Varying a nanobody against a SunI-like PH domain

The target is an Oceanobacillus protein containing a sublancin immunity protein SunI-like PH domain: MFDVKVIKEEDKIVIKWQLQKIKIPISEIMDVTNDESYAGEDKTANRIGYPYGTTDRIHIKTIKSNYIIYTSIGSVKEKILAFIENQH

The starting binder is a 124-residue nanobody: EVQLVESGGGLVQPGGSLRLSCAASGFSFRLFFMGWFRQAPGQEREFVALINRSGGSTDYSDSAKGRFTISRDNAKNTVYLQMNSLKPEDTGVYFCAAARMLPTGNLRESADYWGQGTQVTVSS

Co-folded model of the target and the binder:
Amino acid sequence: MFDVKVIKEEDKIVIKWQLQKIKIPISEIMDVTNDESYAGEDKTANRIGYPYGTTDRIHIKTIKSNYIIYTSIGSVKEKILAFIENQH
Amino acid sequence: EVQLVESGGGLVQPGGSLRLSCAASGFSFRLFFMGWFRQAPGQEREFVALINRSGGSTDYSDSAKGRFTISRDNAKNTVYLQMNSLKPEDTGVYFCAAARMLPTGNLRESADYWGQGTQVTVSS
Repeated sequence: MFDVKVIKEEDKIVIKWQLQKIKIPISEIMDVTNDESYAGEDKTANRIGYPYGTTDRIHIKTIKSNYIIYTSIGSVKEKILAFIENQH
Repeated sequence: EVQLVESGGGLVQPGGSLRLSCAASGFSFRLFFMGWFRQAPGQEREFVALINRSGGSTDYSDSAKGRFTISRDNAKNTVYLQMNSLKPEDTGVYFCAAARMLPTGNLRESADYWGQGTQVTVSS
């Protein structure tokens, strides 16, 4: 399976793909969008996942840096939003 | 009922210091970005400072850098602005603001809640 895995660890979102891992503090997340038809690309974003043939582009905006998740799992945006809303 | 209540304003001489407080109630304070704005008579509200949900990251306007410090106490549901080396141009009404998310990165445009403000006057 070549798609990403998104989990919550304490106060962070953890995105895993193959041998790559990104940890994003929930406190830094400003916005989460799914930009399937994104014509302009955030060239400064940190990227994870395989960009060719995947259906979704999850853009995570943070105070420090931005991230793009390439995935065909349709629920990733809502999963991240749920992790943010259930922060304790 | 959501409330943001600023306090700590007043009259101070140039070079003086003030500490503003903004007490929050009616929402999950720790899940919100917080910030301060100010408004002089006849001008638009001007960004002063922003702090993330945990207090771990901050941002300041050019005029506030080096003189003002934003902080928060999530146990007390309160955000603070320590203002040092005050100048007459710092005079205005200071508002706290709260935003759950910052889609544009701009707290002014993203704010869900605003306080009613506290007057700061810097004059001899």

The site centers on target residues Ile26 to Asp31, which run from a helix into a strand, with Lys61, Ile63 and the C-terminal residues around Gln87 close by. All three of the nanobody's binding loops, CDR1, CDR2 and CDR3, reach it. Numbering is sequential along each chain and follows no antibody scheme.

Every structure and outcome here is computed, and none has been checked by experiment. Each round mutates the incumbent, the best design so far, and compares the variant with it.

Round 1. Problem: Would the nanobody be predicted to bind better or worse after R30T/F33I? Solution: Worse, apparently. In CDR1, Arg30 hydrogen-bonds to target His88 and the Gln87 backbone, while Phe33 rests against target Ile29, Met30 and Ile63. The variant cannot be placed reliably on the target. Threonine may lack the reach and isoleucine the broad face for these contacts, but their effects cannot be separated.

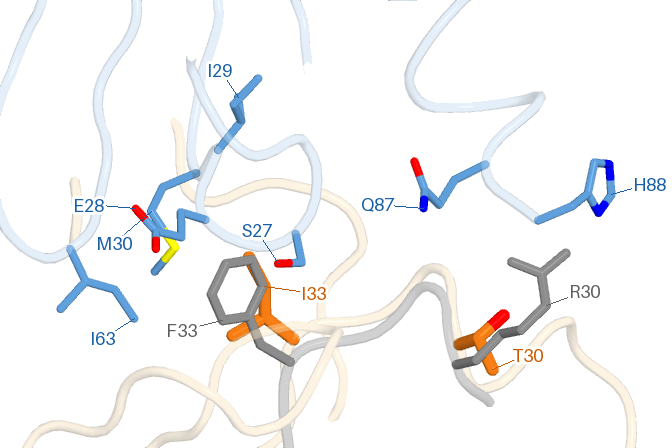
R30T/F33I near target Ile29, Met30, Ile63, Gln87 and His88, with old side chains gray, new ones orange and target residues blue. These views use one predicted model apiece and draw its polar contacts as dashes; the text counts only contacts that most of the models share.

Round 2. Problem: If you try R53W/R100Q, what would you anticipate for binding? Solution: A predicted decline. Binder Arg53, in CDR2, hydrogen-bonds to the backbone of target Ile26 and Ile29 and lies against Ser27. Arg100, in CDR3, only grazes target Ile84 and Glu85. No dependable complex emerges for the variant. Arg53 has more contacts to lose, which makes its replacement the likelier cause.

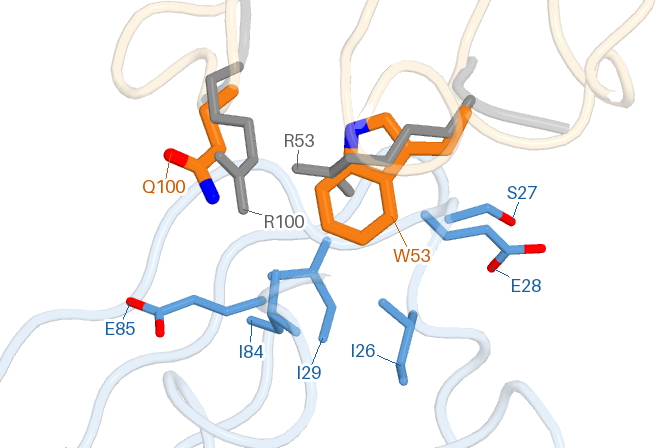
R53W/R100Q with target Ile26, Ser27, Ile29, Ile84 and Glu85.

Round 3. Problem: Is the P103R variant expected to out-bind the incumbent? Solution: No, it falls short. Pro103, in CDR3, sits against target Asp31, and its backbone hydrogen-bonds to target Lys61. Where the arginine ends up is uncertain. Exchanging a compact, rigid residue for a long, positive one near a lysine may unsettle the loop.

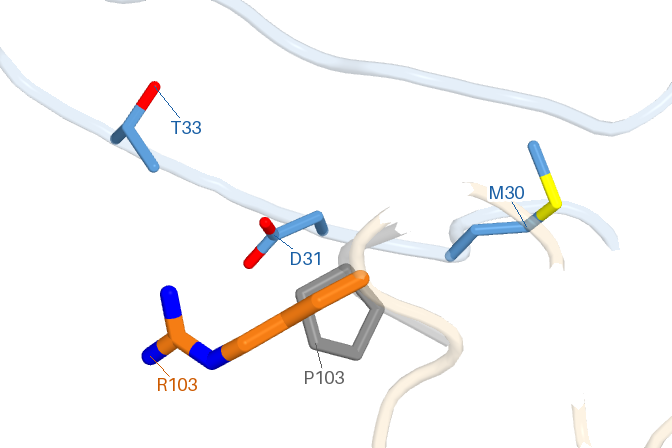
P103R with target Met30, Asp31 and Thr33.

Round 4. Problem: Does predicted binding get better or worse with R53Y/L102Y? Solution: Worse. Besides replacing binder Arg53, this alters CDR3's Leu102, which lies against target Met30 and shares a backbone-to-backbone hydrogen bond with it. The variant's placement is unreliable. Tyrosine might be a poor stand-in for arginine's hydrogen-bond donors at 53, crowd the backbone pairing at 102, or both.

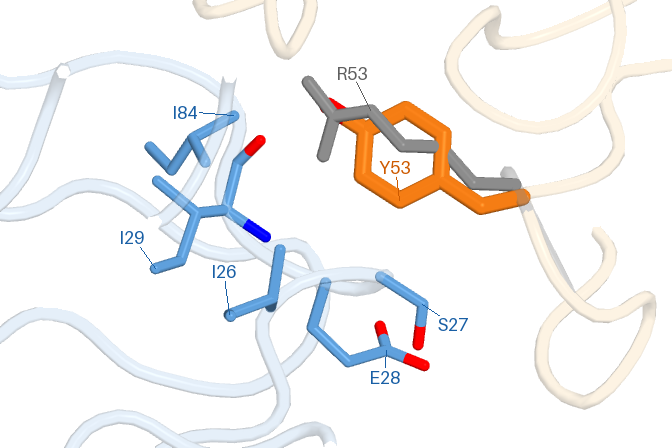
R53Y, overlaid on the incumbent's pose, with target Ile26, Ser27, Ile29 and Ile84.

Round 5. Problem: What would you expect S54Q/G105W to do to binding? Solution: Weaken it, according to the prediction. Ser54, in CDR2, just brushes target Ser27, and Gly105, in CDR3, hardly meets target Met30 and Lys61. Such light contacts do not explain the loss, and the new ones are unresolved. Perhaps the loops have little room for larger residues here.

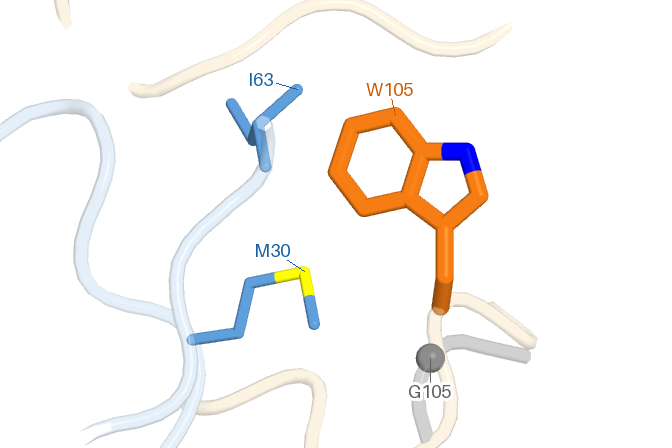
G105W with target Met30 and Ile63.

Round 6. Problem: Can F33Y/N52K beat the incumbent's predicted binding? Solution: No, it does worse. Asn52, in CDR2, hydrogen-bonds to target Glu28 and leans on Ile63. Lysine could in principle pair with that glutamate, but no convincing arrangement appears. It may be too long, or the hydroxyl added to binder Phe33 may sit badly among the target's nonpolar side chains.

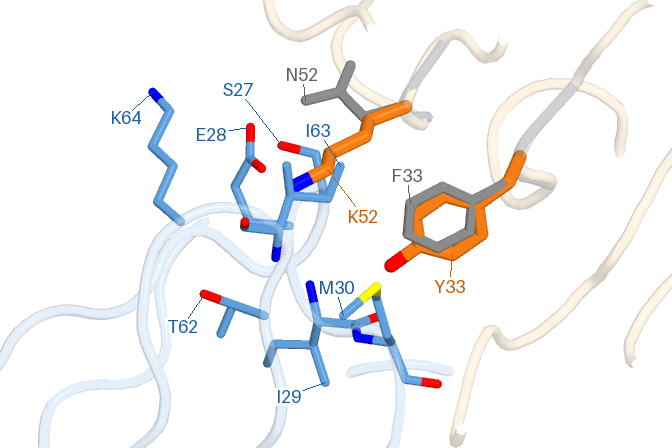
F33Y/N52K, overlaid on the incumbent's pose, with target Glu28, Ile29, Met30 and Ile63.

Round 7. Problem: Is modelled binding stronger or weaker after M101L? Solution: Weaker. Met101, in CDR3, lies across target Met30 and Asp31, whereas the leucine variant finds no clear position on the target. Both side chains are hydrophobic and similar in size, so shape probably matters: methionine is slender and flexible where leucine branches.

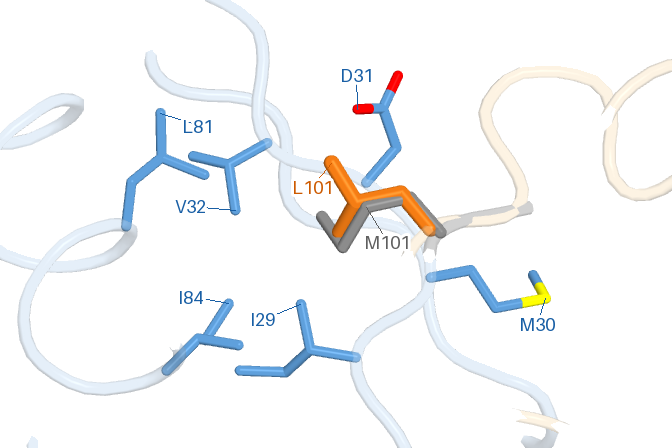
M101L with target Met30, Asp31, Val32, Leu81 and Ile84.

Round 8. Problem: What would you anticipate from R53W alone? Solution: A decline in predicted binding. This mutation is enough to leave the complex uncertain, even with binder Arg100 intact. Arginine's flexible, donor-rich side chain suits exposed backbone carbonyls, and a rigid indole probably cannot bridge target Ile26 and Ile29 in the same way.

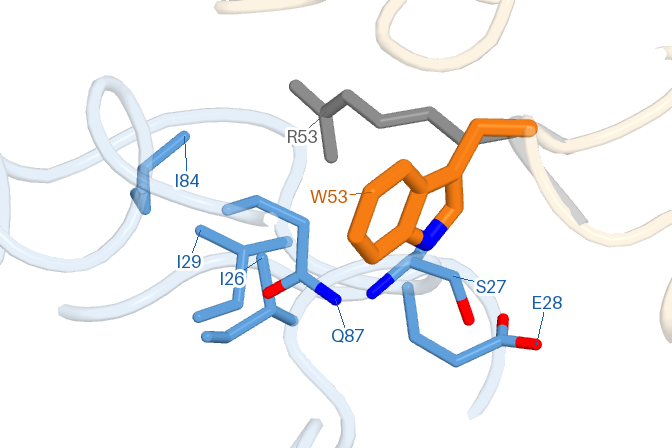
R53W, overlaid on the incumbent's pose, with target Ile26, Ser27, Ile29 and Gln87.

Round 9. Problem: Is S54R/S57N predicted to out-bind the incumbent? Solution: No, it falls behind. Both mutations are in CDR2, where Ser57 hydrogen-bonds to target Glu28 and touches Ile63, and Ser54 skims target Ser27. The variant's contacts cannot be trusted. Asparagine may misplace the donor that serine supplies, or arginine, like glutamine earlier, may be too large at 54.

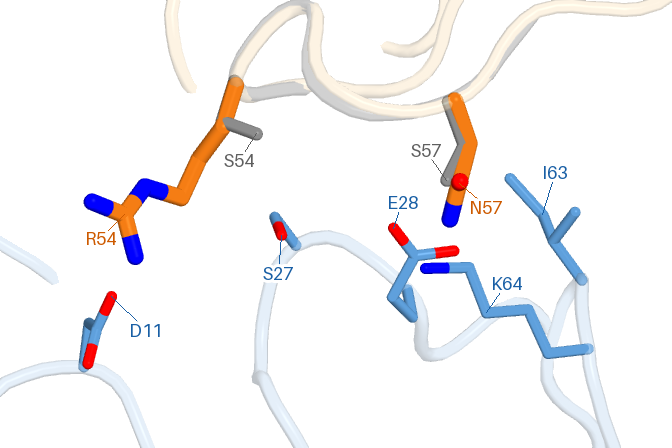
S54R/S57N, overlaid on the incumbent's pose, with target Ser27, Glu28, Ile63 and Lys64.

Round 10. Problem: Would R30S/R53Y help or hurt predicted binding? Solution: It appears to hurt. These binder arginines hold separate parts of the site, Arg30 at target Gln87 and His88, and Arg53 at the target backbone of Ile26 and Ile29. Without them the binding geometry is poorly defined, plausibly because neither replacement reproduces those long-reaching hydrogen bonds.

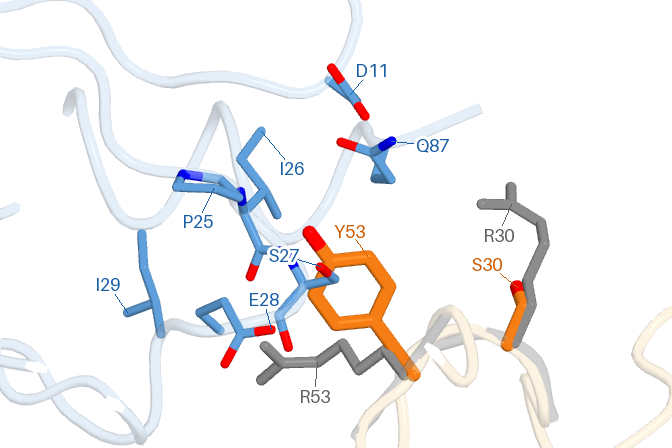
R30S/R53Y, overlaid on the incumbent's pose, with target Ile26, Ser27, Ile29 and Gln87.

Round 11. Problem: If you try F33E/L102I, what should happen to binding? Solution: It is predicted to drop. Binder Phe33 and Leu102 both contact target Met30, and the variant yields no credible fit. Isoleucine keeps position 102 hydrophobic, while glutamate brings a charge to a greasy patch. That points toward F33E, although the pair cannot prove it.

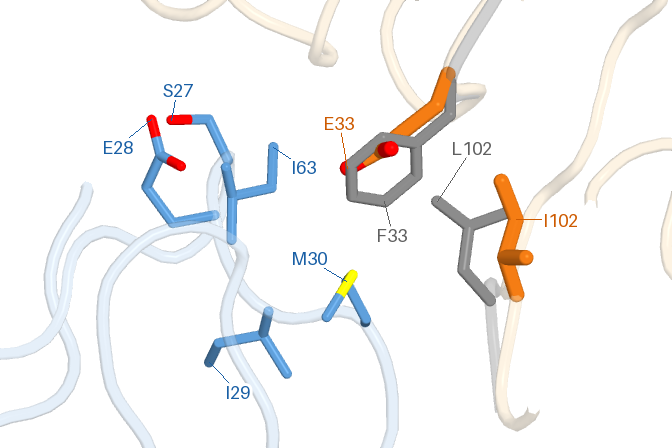
F33E/L102I, overlaid on the incumbent's pose, with target Glu28, Ile29, Met30 and Ile63.

Round 12. Problem: Can L31N/R53Y surpass the incumbent in computed binding? Solution: No, it comes up short. Leu31, in CDR1, makes only glancing contact with target Ile84, Glu85 and Gln87, and the variant's interface is unclear. Every variant lacking binder Arg53 has fared worse, so losing its hydrogen bonds is the simplest explanation.

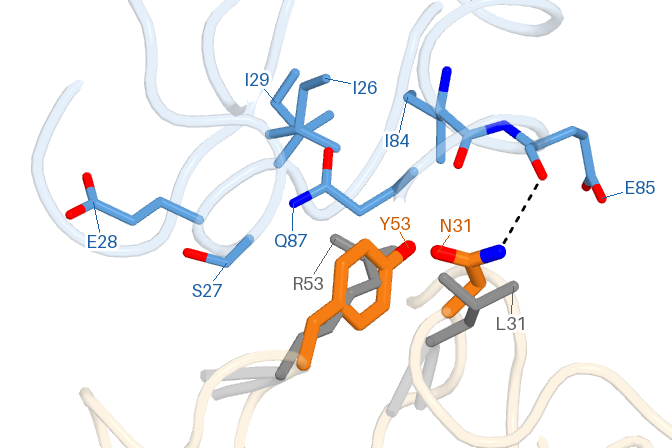
L31N/R53Y with target Ile26, Ile29, Ile84, Glu85 and Gln87.

Round 13. Problem: Should we expect better or worse binding after M101V? Solution: Worse, the prediction says. As with leucine, no trustworthy placement results. Valine is shorter and branches right beside the backbone, which supports the idea that binder position 101 needs an unbranched chain to lie along target Met30 and Asp31.

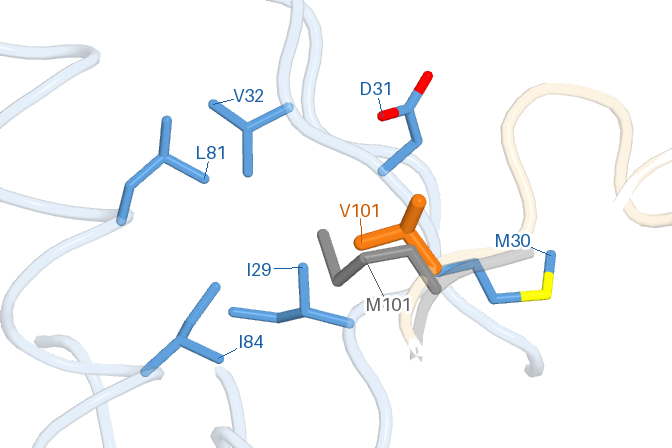
M101V with target Met30, Asp31, Val32, Leu81 and Ile84.

Round 14. Problem: What outcome would you anticipate for F33N/N52E? Solution: Weaker predicted binding, so the starting design remains the incumbent. Asparagine removes the binder's aromatic cover over target Ile29, Met30 and Ile63, and glutamate lengthens the side chain facing target Glu28 while making it acidic. Either could hurt, and the modelled complex is too uncertain to tell which.

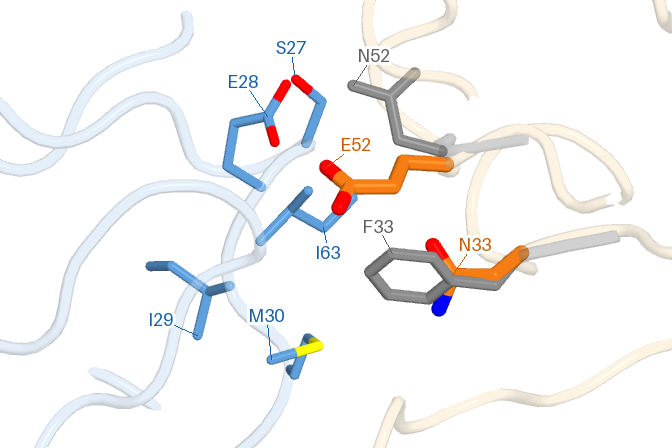
F33N/N52E, overlaid on the incumbent's pose, with target Glu28, Ile29, Met30 and Ile63.

Round 15. Problem: Can the T104G variant out-bind the incumbent in the prediction? Solution: Yes, it can, and T104G is carried forward. Thr104, in CDR3, grazes target Lys61, while glycine grazes target Asp31. Binder Met101 loses its packing against target Met30, and binder Pro103 gives up its contact with target Asp31 and its hydrogen bond to Lys61. These losses do not explain a gain, though glycine's flexibility may let the loop relax.

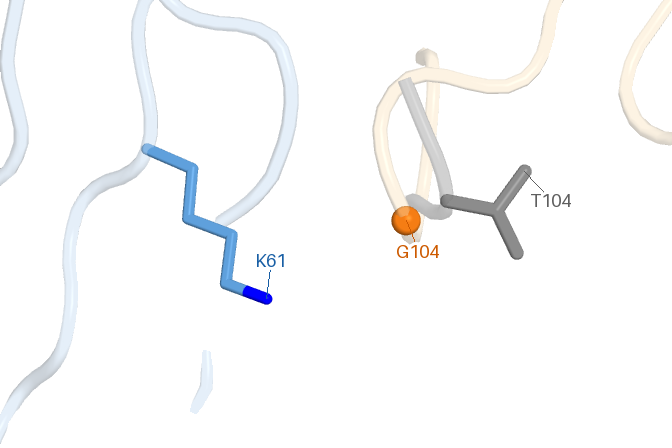
T104G with target Lys61.

Round 16. Problem: Would predicted binding be better or worse after G56S/L102V? Solution: Far better, and both mutations join the incumbent. Gly56, in CDR2, brushes target Glu28, and serine brushes Ser27 as well. Binder Val102 keeps leucine's packing and backbone hydrogen bond with target Met30. Elsewhere, binder Phe33 gains contact with target Glu28, binder Leu50 meets target Ile63, and the binder's Gly104 backbone hydrogen-bonds to target Asp31. A compact, strand-favoring valine may let the surfaces settle together, but neither mutation can be credited alone.

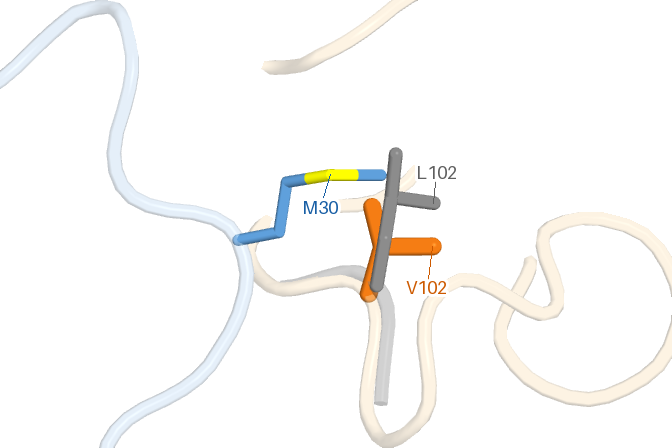
L102V with target Met30.

Round 17. Problem: If you try N52D, what would you expect for binding? Solution: Essentially no predicted change, so the incumbent stays. Binder Asn52 now rests on target Ser27 and hydrogen-bonds to Glu28. Aspartate hydrogen-bonds to Ser27 instead and contacts Ser27, Glu28 and Ile63, bringing its negative charge close to Glu28's. Binder Ser57 gains packing against target Glu28 and Lys64, as does binder Asp59 against Ile63, while binder Arg30 loses a hydrogen bond to the target's His88 backbone. The gains and costs seem to cancel.

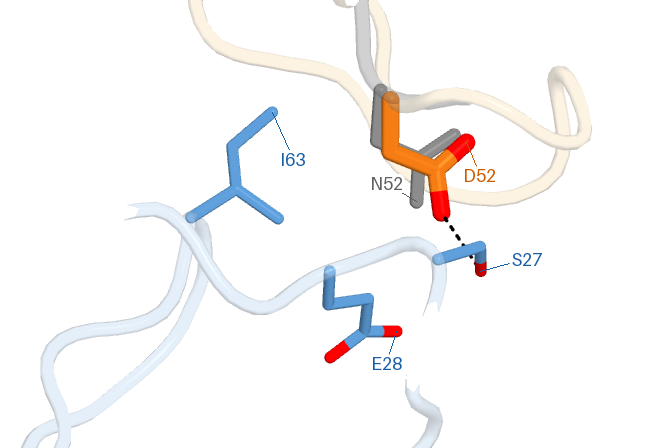
N52D with target Ser27, Glu28 and Ile63.

Round 18. Problem: Is L31F/L50I expected to out-bind the incumbent? Solution: No, it does worse and is set aside. Binder Phe31 packs against target Gln87, which leucine hardly reaches. In CDR2, however, Ile50 only skims target Met30 and Ile63, giving up Leu50's packing on Ile63. Binder Arg30 also loses its hydrogen bond and packing with target His88. These losses probably outweigh the new contact.

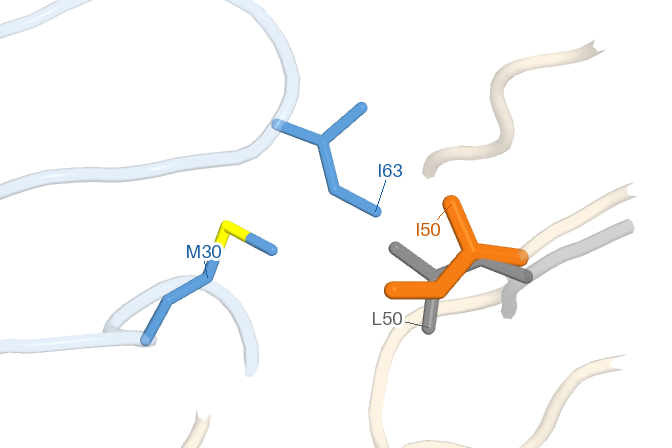
L50I with target Met30 and Ile63.

The best design overall carries G56S/L102V/T104G and is predicted to bind far better than the start, with a confidently modelled interface: EVQLVESGGGLVQPGGSLRLSCAASGFSFRLFFMGWFRQAPGQEREFVALINRSGSSTDYSDSAKGRFTISRDNAKNTVYLQMNSLKPEDTGVYFCAAARMVPGGNLRESADYWGQGTQVTVSS

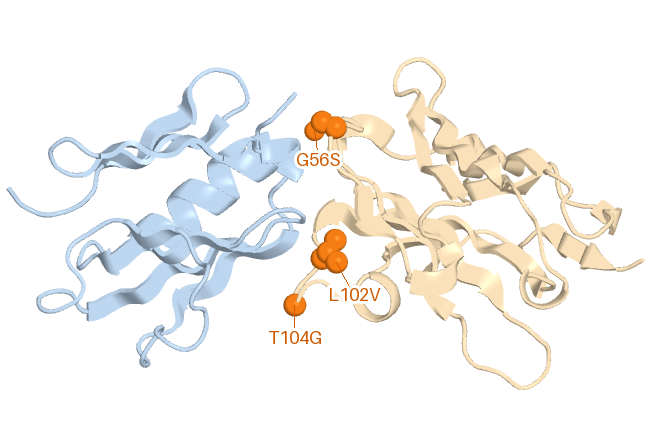
The whole final complex, with the target pale blue, the binder pale orange and the G56S/L102V/T104G positions as orange spheres.

What does this target want from a binder? The predictions favor a hydrophobic center, with binder Phe33 over target Glu28, Ile29, Met30 and Ile63, and binder Leu50 against Ile63. In CDR3 they favor a flexible Met101 against target Asp31 and Ile84, a compact Val102 pairing its backbone with target Met30 (tested only alongside binder Ser56), proline at 103, and Gly104 offering its backbone to target Asp31.

Around that center, they favor polar side chains of suitable length. The binder's arginines reach the target's backbone: Arg53 at Ile26 and Ile29, Arg30 at His88 and Arg100 at Ile84. Short CDR2 residues meet the target's helix, with Ser54 hydrogen-bonding to target Ser27, and Asn52 and Ser57 to target Glu28. Aspartate does about as well at 52.

The clearest things to avoid, judging by single mutations, are tryptophan at binder position 53, leucine or valine at 101 and arginine at 103. Paired mutations suggest, less firmly, keeping the binder's Arg30, Phe33 and Leu50 and leaving positions 52, 54, 57 and 105 small.